Q: What is the target, and where does the binder sit on it?

A: It is an HTH cro/C1-type domain-containing protein, possibly just one domain of it. The site combines helices and adjoining loops, with leucines, alanines and a valine alongside positively charged side chains. All structures and binding effects here are computed predictions, not laboratory measurements.

Q: Here is the target sequence: MSERLANSLKDERARLNLTQADLATLVGVSRKTINTVENEVFVPSALLALKLAAALGKPVEAVFRVEYG

And here is the starting antibody Fv: VH: QLQLQESGPGLVKPSETLTLTCTVSGGSVSNIYYLWVWIRQPPGKGLEWIGHIFPFGFTNYNPSLKSRVTVSVDTSKNQFSLKLNSVAATDTALYYCAREAQHDGSLWLDIWGQGTLVTVSS VL: QSALTQPASVSGSPGQSITISCTGTSSNIGRGDYVSWYQQHPGKAPELMIYKVSERPSGVSDRFSGSKSGNTASLTISGLQAEDEADYYCSSSRIVKPTVFGGGTKLTVL

Backbone model:
């Protein structure tokens, strides 16, 4: 059907004991922004996706992926 | 080859503010995969972590120093800096800047500057 | 109890193996904080020897190894050589938390 940007943000930040607020602080955005990205309400820019992956210490393709259907 | 060079005064009077700068060459202080760190070592003593700054401005500081310390980045000069207010004789130390790598939540100091001695004396 | 405890000194003869301990608490090493080890020769800046508890950076001899059990991390140096004589520091870290150094251990090669 349609493409979407799936992510592992919730699992990755939980593994590091980070709250949404902690991750937001690390990348310089609001906690609401992290929440909407995690829940696929907001598709982040490439820049924000790279910042998030860097903050988690992972390559971007380990945190985000394109899914169809 | 990334290099770090500390600069600043060698002598500071008590109660004044110490400002040190670390110049990054062979790389960018804006690199989103690294943190920038200050460490000090009083003469004959061990290493004391002062604080670090993340690429986007988040900082952590040693709780014993947090009320007096600020770490900042100047991207236009490719530098990061330490400001330590209200210095006393106990702040006399060799000050190092360092690069901190991060992977999967682990942090380590992979590149160090040579260190600069700061003496606090009246 | 947030400090990391290292022995003040250890010694060994050339060719022997020695181990330097770094004991924290259940609130740092015991809860999974990562440990790194640094070597410092007199008059020189520290140098990274071990990161992520047991990983060696490129250029560091495989005579250096790291491990962790409970609240204690360990640096082991096998085949001890004169140039191993230095101060050794452990450090524990976790993202968004202040980093802590141990008090340092002076290694003497007899």
């Amino acid at each position: 059907m349609s493409e979407r940007l799936a992510n592992s943000l919730k699992d990755e930040r939980a593994r590091l004991n980070l709250t949404q607020a902690d991750l937001a602080t690390l990348v310089g955005v609001s906690r609401k922004t992290i929440n909407t990205v995690e829940n696929e309400v907001f598709v982040p820019s490439a820049l924000l996706a790279l910042k998030l992956a860097a903050a988690l210490g992972k390559p971007v393709e380990a945190v985000f992926r394109v899914e169809y259907g | 080859q990334l290099q770090l060079q500390e600069s600043g005064p060698g002598l500071v009077k008590p109660s004044e503010t110490l400002t040190l700068t670390c110049t990054v060459s062979g790389g960018s202080v804006s690199n989103i995969y690294y943190l920038w760190v200050w460490i000090r070592q009083p003469p004959g003593k061990g290493l004391e972590w002062i604080g670090h700054i993340f690429p986007f401005g988040f900082t952590n500081y040693n709780p014993s120093l947090k009320s007096r310390v600020t770490v900042s980045v100047d991207t236009s000069k490719n530098q990061f800096s330490l400001k330590l207010n209200s210095v006393a004789a106990t702040d006399t130390a060799l000050y190092y800047c360092a690069r901190e790598a991060q992977h999967d939540g682990s942090l380590w100091l992979d590149i160090w500057g040579q260190g600069t001695l700061v003496t606090v004396s009246s | 109890q947030s400090a990391l405890t290292q022995p003040a000194s250890v010694s060994g003869s050339p060719g022997q193996s020695i181990t330097i301990s770094c004991t924290g608490t259940s609130s740092n090493i015991g809860r999974g904080d990562y440990v790194s080890w640094y070597q410092q020769h007199p008059g020189k800046a520290p140098e990274l020897m071990i990161y992520k508890v047991s990983e060696r950076p490129s250029g560091v001899s495989d005579r250096f190894s790291g491990s962790k059990s409970g609240n204690t991390a360990s640096l082991t140096i096998s085949g001890l050589q004169a140039e191993d004589e230095a101060d050794y520091y452990c450090s524990s870290s976790r993202i968004v938390k202040p980093t802590v150094f141990g008090g340092g251990t002076k290694l003497t090669v007899l």

How are the residues labelled?

A: HC marks the binder's heavy chain and LC its light chain. Numbering is sequential along each chain and follows no antibody scheme. Each variant is built on, and compared with, the best design so far, called the current lead.

Q: HC p.Ile32Arg: keep or toss, binding-wise?

A: Toss; predicted binding worsens. HC Ile32, in CDR-H1, rests against target Ala54. The arginine variant has no reliable pose, but a long, charged side chain plausibly suits that small nonpolar contact poorly.

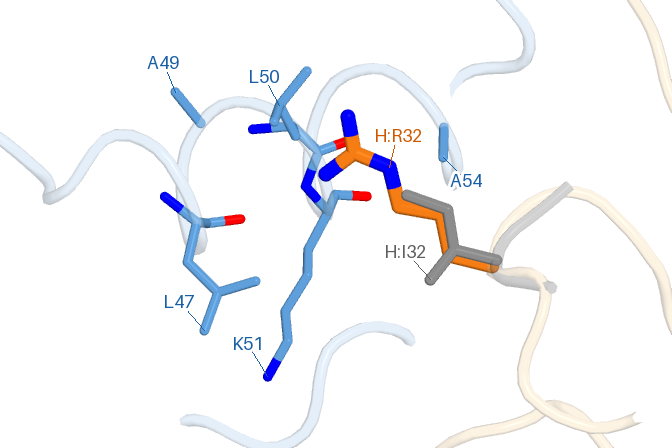
HC p.Ile32Arg laid onto the earlier pose near target Leu50, Lys51 and Ala54, with the old side chain gray, the new one orange and target residues blue. The close-ups each come from a single predicted structure, whose polar contacts are dashed; the discussion ignores those that don't recur across predictions.

Q: Does LC p.Ile95Asp reduce the binder's affinity for the target?

A: Yes, it reduces the predicted affinity. LC Ile95, in CDR-L3, lies against target Leu18 and Leu26. Where aspartate would sit is uncertain, though burying a charge between leucines is likely to be costly.

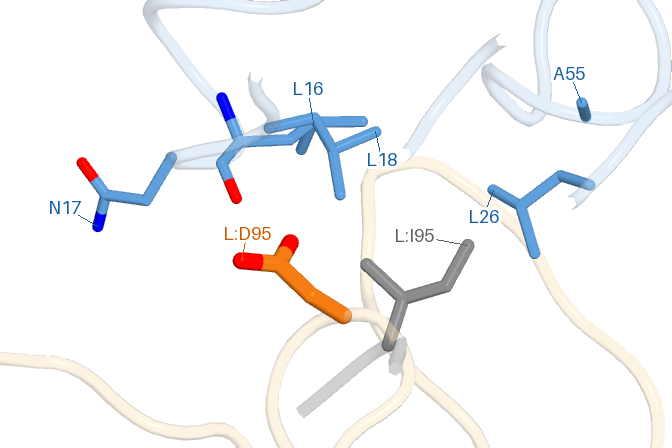
LC p.Ile95Asp laid onto the earlier pose near target Leu16, Leu18 and Leu26.

Q: What's the predicted effect of HC p.His103Gln on binding?

A: Positive, so this becomes the current lead. HC His103, in CDR-H3, only grazes target Gly57, and glutamine makes no lasting contact. The contacts don't explain the gain.

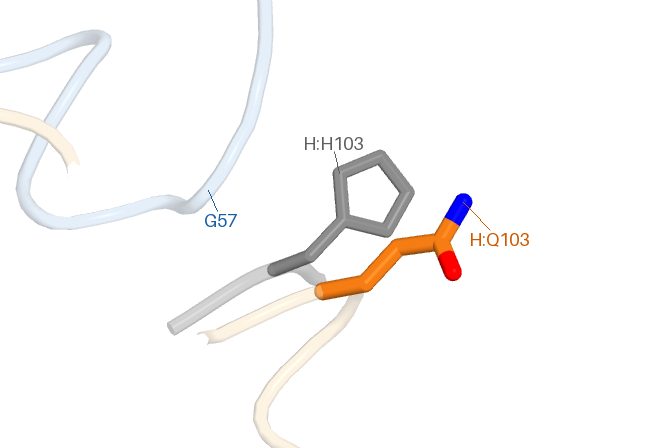
HC p.His103Gln with target Gly57.

Q: Does the HC p.Tyr33Gln/p.Phe56Tyr variant bind less well than the current lead?

A: Yes, far less well in the model. HC Tyr33 leans on target Ala54, and HC Phe56, in CDR-H2, on target Val27 and Lys51. The variant cannot be placed reliably. Both edits add polarity at packing contacts, but their effects can't be separated.

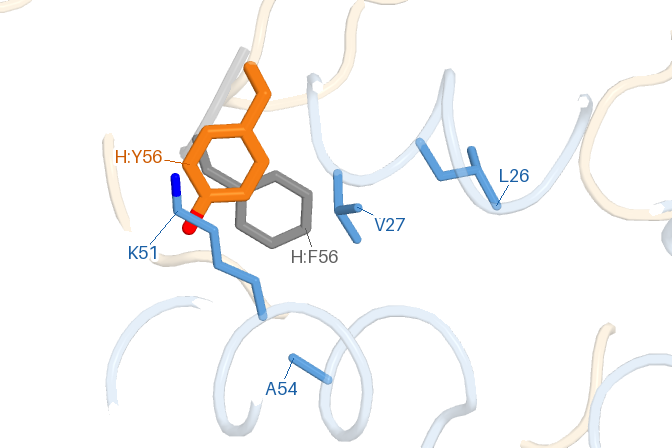
HC p.Phe56Tyr with target Leu26, Val27, Lys51 and Ala54.

Q: Does HC p.Phe58Ile hurt binding?

A: Yes, it is predicted to hurt. The HC Phe58 ring, also in CDR-H2, meets target Leu26. Isoleucine is nonpolar too, so shape may be the difficulty, but there is no dependable structure to show it.

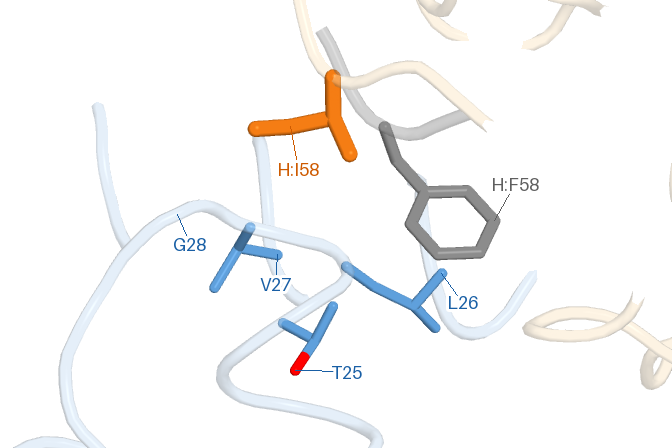
HC p.Phe58Ile with target Thr25, Leu26 and Val27.

Q: Keep or toss HC p.Gln102Asn?

A: Keep; predicted binding improves greatly, making this the current lead. HC Gln102 hydrogen-bonds to the backbone of target Ala54. Asparagine, one carbon shorter, bonds to the backbones of Ala54 and Ala55 and sits against Gly57.

The shorter amide may let CDR-H3 settle closer, since main-chain hydrogen bonds form between HC Asp104 and target Gly57, and between HC Gly105 and target Leu56. LC Arg31 also reaches target Asn17, while HC Asp104 gives up its packing and salt bridge with target Arg15.

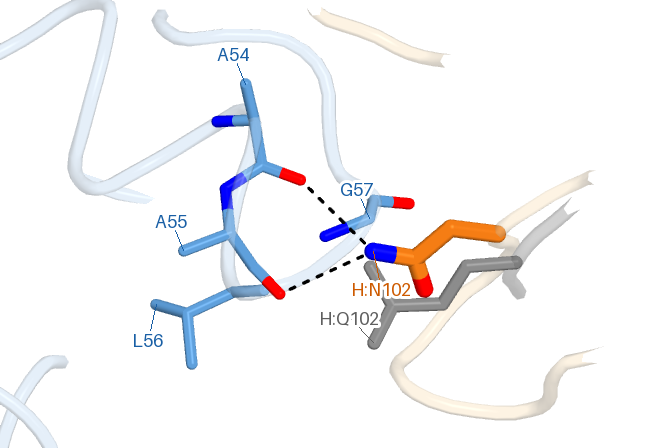
HC p.Gln102Asn with target Ala54, Ala55, Leu56 and Gly57.

Q: Does HC p.Asp104Leu reduce affinity?

A: Yes, computed affinity falls sharply. HC Asp104 makes backbone hydrogen bonds with target Arg15 and Gly57, and a salt bridge with Lys58. Leucine yields no trustworthy pose. A bulky, oily group may be unwelcome among those charges.

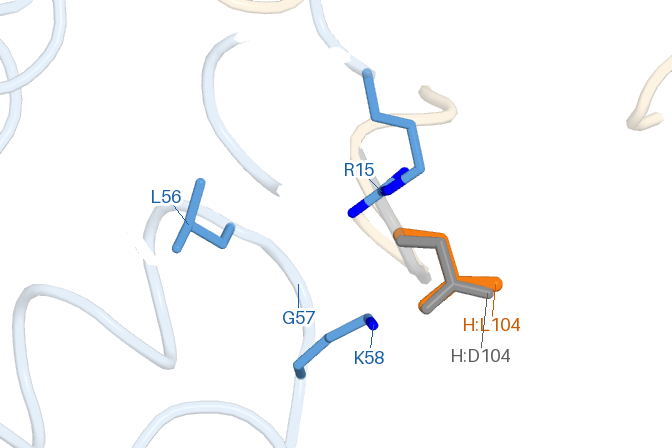
HC p.Asp104Leu with target Arg15, Gly57 and Lys58.

Q: What is HC p.Tyr33Phe expected to do to binding?

A: Negative. In the current lead, HC Tyr33 touches target Ala54 and hydrogen-bonds to the Lys58 backbone. Phenylalanine merely brushes Lys58, and HC Asn102 loses contact with target Gly57. The hydroxyl probably helps hold the ring in place.

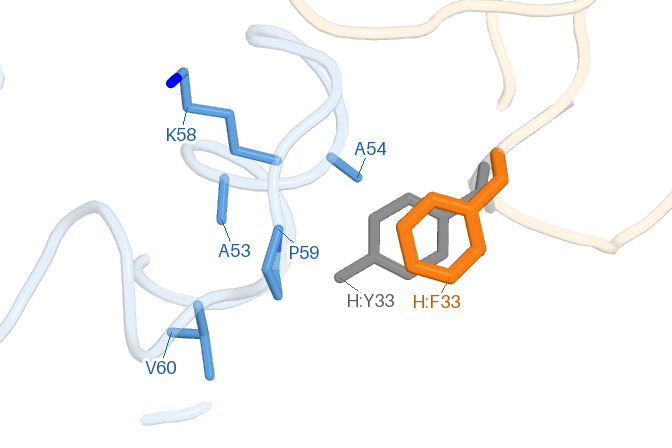
HC p.Tyr33Phe with target Ala54, Lys58 and Pro59.

Q: Does HC p.Tyr33Phe/p.Phe58Leu bind less well than the current lead?

A: Yes, far less well by prediction. HC Phe33 lies along target Gly57, Lys58 and Pro59 without tyrosine's hydrogen bond, and HC Asn102 again loses target Gly57. HC Leu58 retains target Leu26 and adds Val27, while LC Ile95 gains target Leu18. The drop exceeds that of HC p.Tyr33Phe alone, suggesting that leucine adds a cost here despite the new contacts.

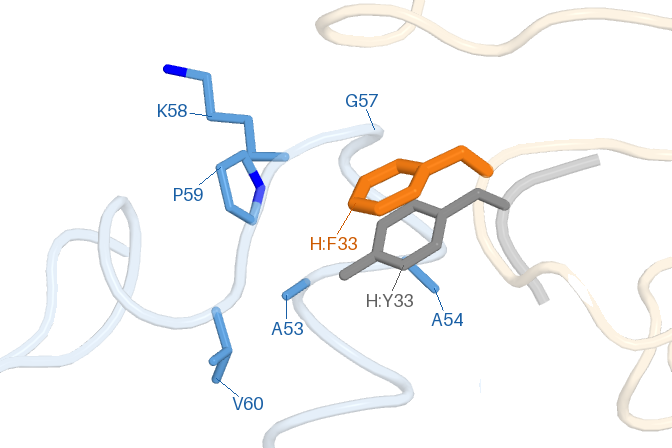
HC p.Tyr33Phe with target Ala54, Gly57, Lys58 and Pro59.

Q: Does HC p.Phe58Val hurt binding?

A: No, modelled binding is essentially unchanged, and the current lead stays. Valine keeps the contact with target Leu26 and adds Val27. LC Ile95 gains target Leu18, while LC Arg31 loses target Asn17. A ring seems dispensable here, though the contacts don't explain why valine fares better than isoleucine.

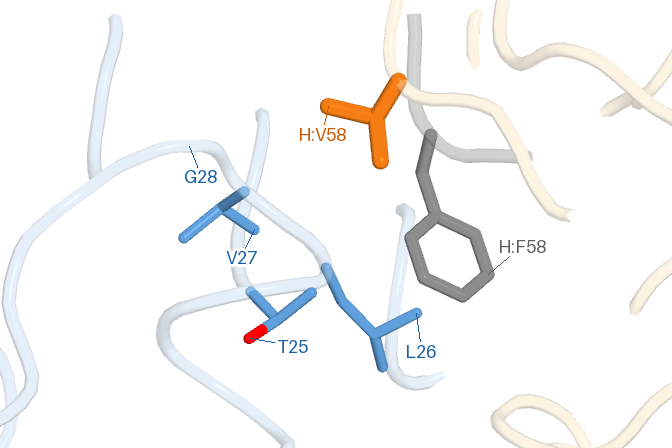
HC p.Phe58Val with target Thr25, Leu26 and Val27.

Q: HC p.Phe56Trp: keep or toss?

A: Keep; computed binding improves, and this is now the current lead. HC Phe56 rests on target Lys51, whereas tryptophan spans Lys51, Ala54 and Ala55 and hydrogen-bonds to the Leu26 backbone. Its broad ring and NH donor appear to suit small side chains beside accessible backbone. Target Ala55 also trades its contact with HC Phe54 for one with LC Ile95.

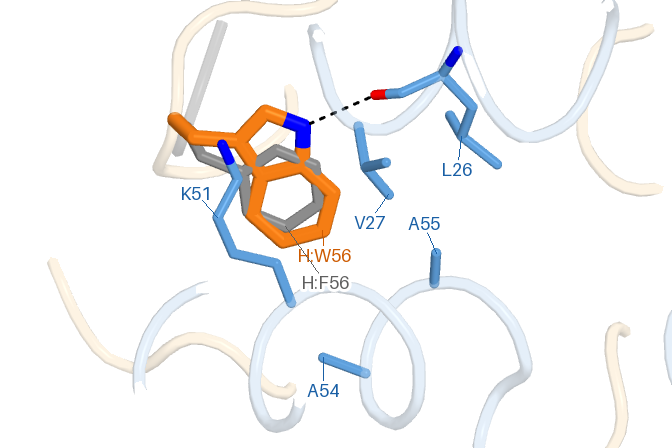
HC p.Phe56Trp with target Leu26, Lys51, Ala54 and Ala55.

Q: Does HC p.Phe58Val/LC p.Val96Ala reduce affinity?

A: No, it raises predicted affinity, and both edits join the current lead. Both smaller side chains still meet target Leu26, although HC Val58 lets go of target Thr25 and LC Ala96 of target Leu18. HC Phe54, HC Trp56 and LC Arg31 pick up target Ala55, Val27 and Asn17, respectively. HC Tyr33 loses target Ala54, and LC Ile95 loses target Ala55.

Less bulk may let the neighbours seat better. The valine edit alone is neutral in a design lacking HC Trp56, so neither edit can take sole credit here.

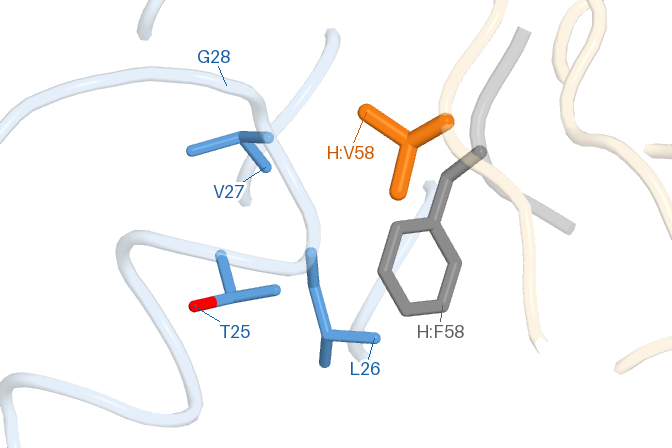
HC p.Phe58Val with target Thr25, Leu26, Val27 and Gly28.

Q: What's the modelled effect of HC p.Asn102Val/LC p.Arg94Ile on binding?

A: Negative. HC Val102 touches target Gly57 but lacks asparagine's bonds to the Ala54 and Ala55 backbone. LC Ile94 keeps arginine's packing against target Leu16 but not its bond to that backbone. LC Arg31 loses target Asn17 and LC Ile95 loses target Leu16, although HC Asp104 gains a main-chain bond with target Leu56. Removing side-chain donors is a plausible cause, at either position or both.

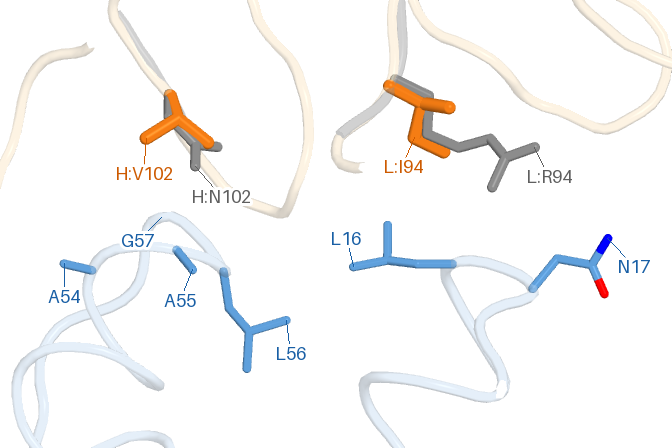
HC p.Asn102Val/LC p.Arg94Ile with target Leu16, Ala54, Ala55 and Gly57.

Q: Does HC p.Asp104Gly/LC p.Ala96Gly bind less well than the current lead?

A: No, about as well in the prediction, so the current lead stands. HC Gly104 loses the salt bridge to target Lys58 but preserves the backbone bonds with Arg15 and Gly57. LC Gly96 only skims target Leu18 and Leu26, where alanine sits against Leu26. Unless the edits offset each other, the salt bridge looks dispensable, which suggests that leucine's trouble at HC 104 is its nonpolar bulk.

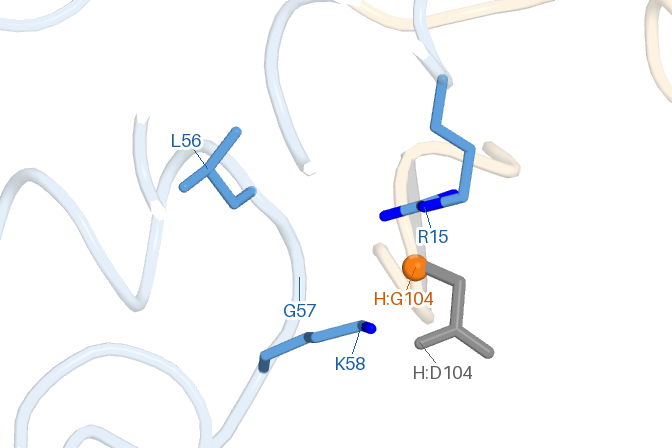
HC p.Asp104Gly with target Arg15, Gly57 and Lys58.

Q: Does HC p.Phe54Asn/p.Asn102Met hurt binding?

A: Yes, it is predicted to hurt badly. HC Phe54 covers target Leu26 and Ala55, and HC Asn102 bonds to the target's Ala54 and Ala55 backbone. The variant's placement is unresolved. Losing the ring, the amide at HC 102 or both could be responsible.

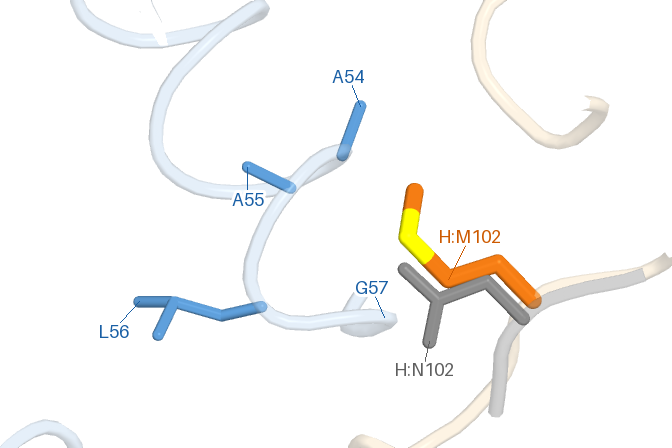
HC p.Asn102Met laid onto the earlier pose near target Ala54, Ala55 and Gly57.

Q: Keep or toss HC p.Gln103Ser?

A: Either. Expected binding is about the same, and glutamine stays. Both residues make only glancing contact with target Gly57, and LC Ile95 loses target Leu16 at no evident cost.

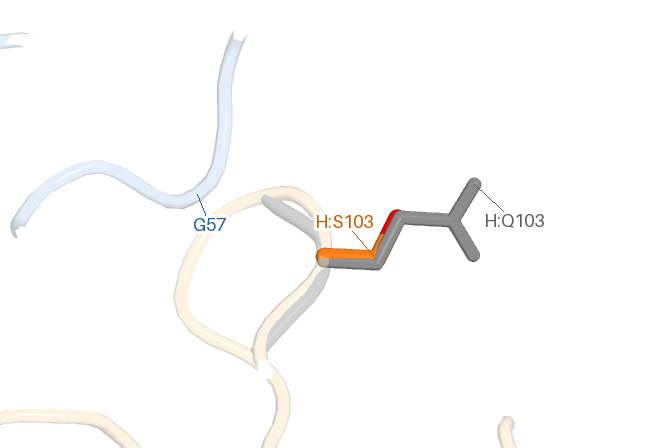
HC p.Gln103Ser with target Gly57.

Q: Does HC p.Trp56Ile reduce affinity?

A: Yes, predicted affinity drops steeply. Isoleucine still meets target Val27 and Lys51, but loses Ala54 and the bond to the Leu26 backbone. HC Phe54 loses target Ala55 and LC Arg31 loses target Asn17, though HC Tyr33 regains target Ala54. Being nonpolar is apparently not enough without the ring's reach or its donor.

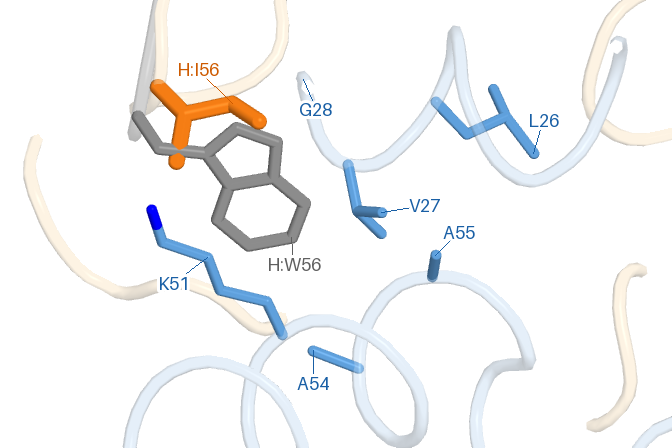
HC p.Trp56Ile with target Leu26, Val27, Lys51 and Ala54.

Q: Which design ranks best overall?

A: The one carrying HC p.Phe56Trp/p.Phe58Val/p.Gln102Asn/p.His103Gln and LC p.Val96Ala. It is predicted to bind far better than the start, with a confidently modelled interface.

Its sequence is: VH: QLQLQESGPGLVKPSETLTLTCTVSGGSVSNIYYLWVWIRQPPGKGLEWIGHIFPWGVTNYNPSLKSRVTVSVDTSKNQFSLKLNSVAATDTALYYCAREANQDGSLWLDIWGQGTLVTVSS VL: QSALTQPASVSGSPGQSITISCTGTSSNIGRGDYVSWYQQHPGKAPELMIYKVSERPSGVSDRFSGSKSGNTASLTISGLQAEDEADYYCSSSRIAKPTVFGGGTKLTVL

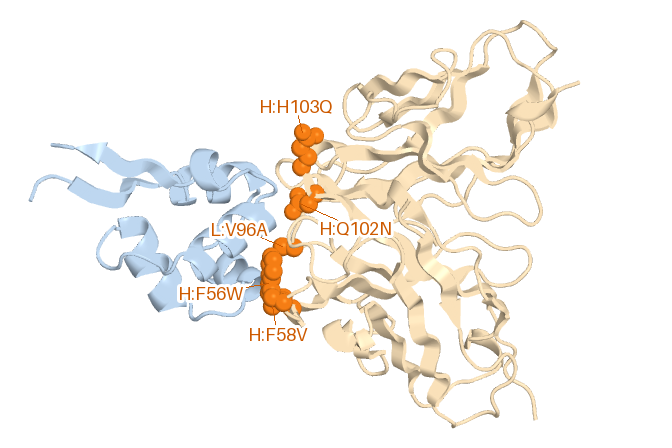
The whole final complex, with the target pale blue, the binder pale orange and side chains that differ from the start as orange spheres.

Q: So what does this target want from a binder?

A: The predictions favor hydrogen bonds to its backbone, surrounded by nonpolar packing. That means a short amide at HC 102 for target Ala54 and Ala55, and tryptophan at HC 56 to bond with target Leu26 while covering Val27, Lys51 and Ala54. The main chain of HC 104 and 105 pairs with target Gly57 and Leu56, and LC Arg94 bonds to target Leu16.

HC Ile32, HC Phe54 and LC Ile95 supply nonpolar contacts, while small HC Val58 and LC Ala96 work well together beside target Leu26. Tyrosine is favored over phenylalanine at HC 33, although it is not among the final design's contacts.

The predictions argue against charge at HC 32 or LC 95, oily bulk at HC 104, and isoleucine at HC 56 or 58. Nonpolar replacements at HC 102 also look risky, though they appear only alongside other edits.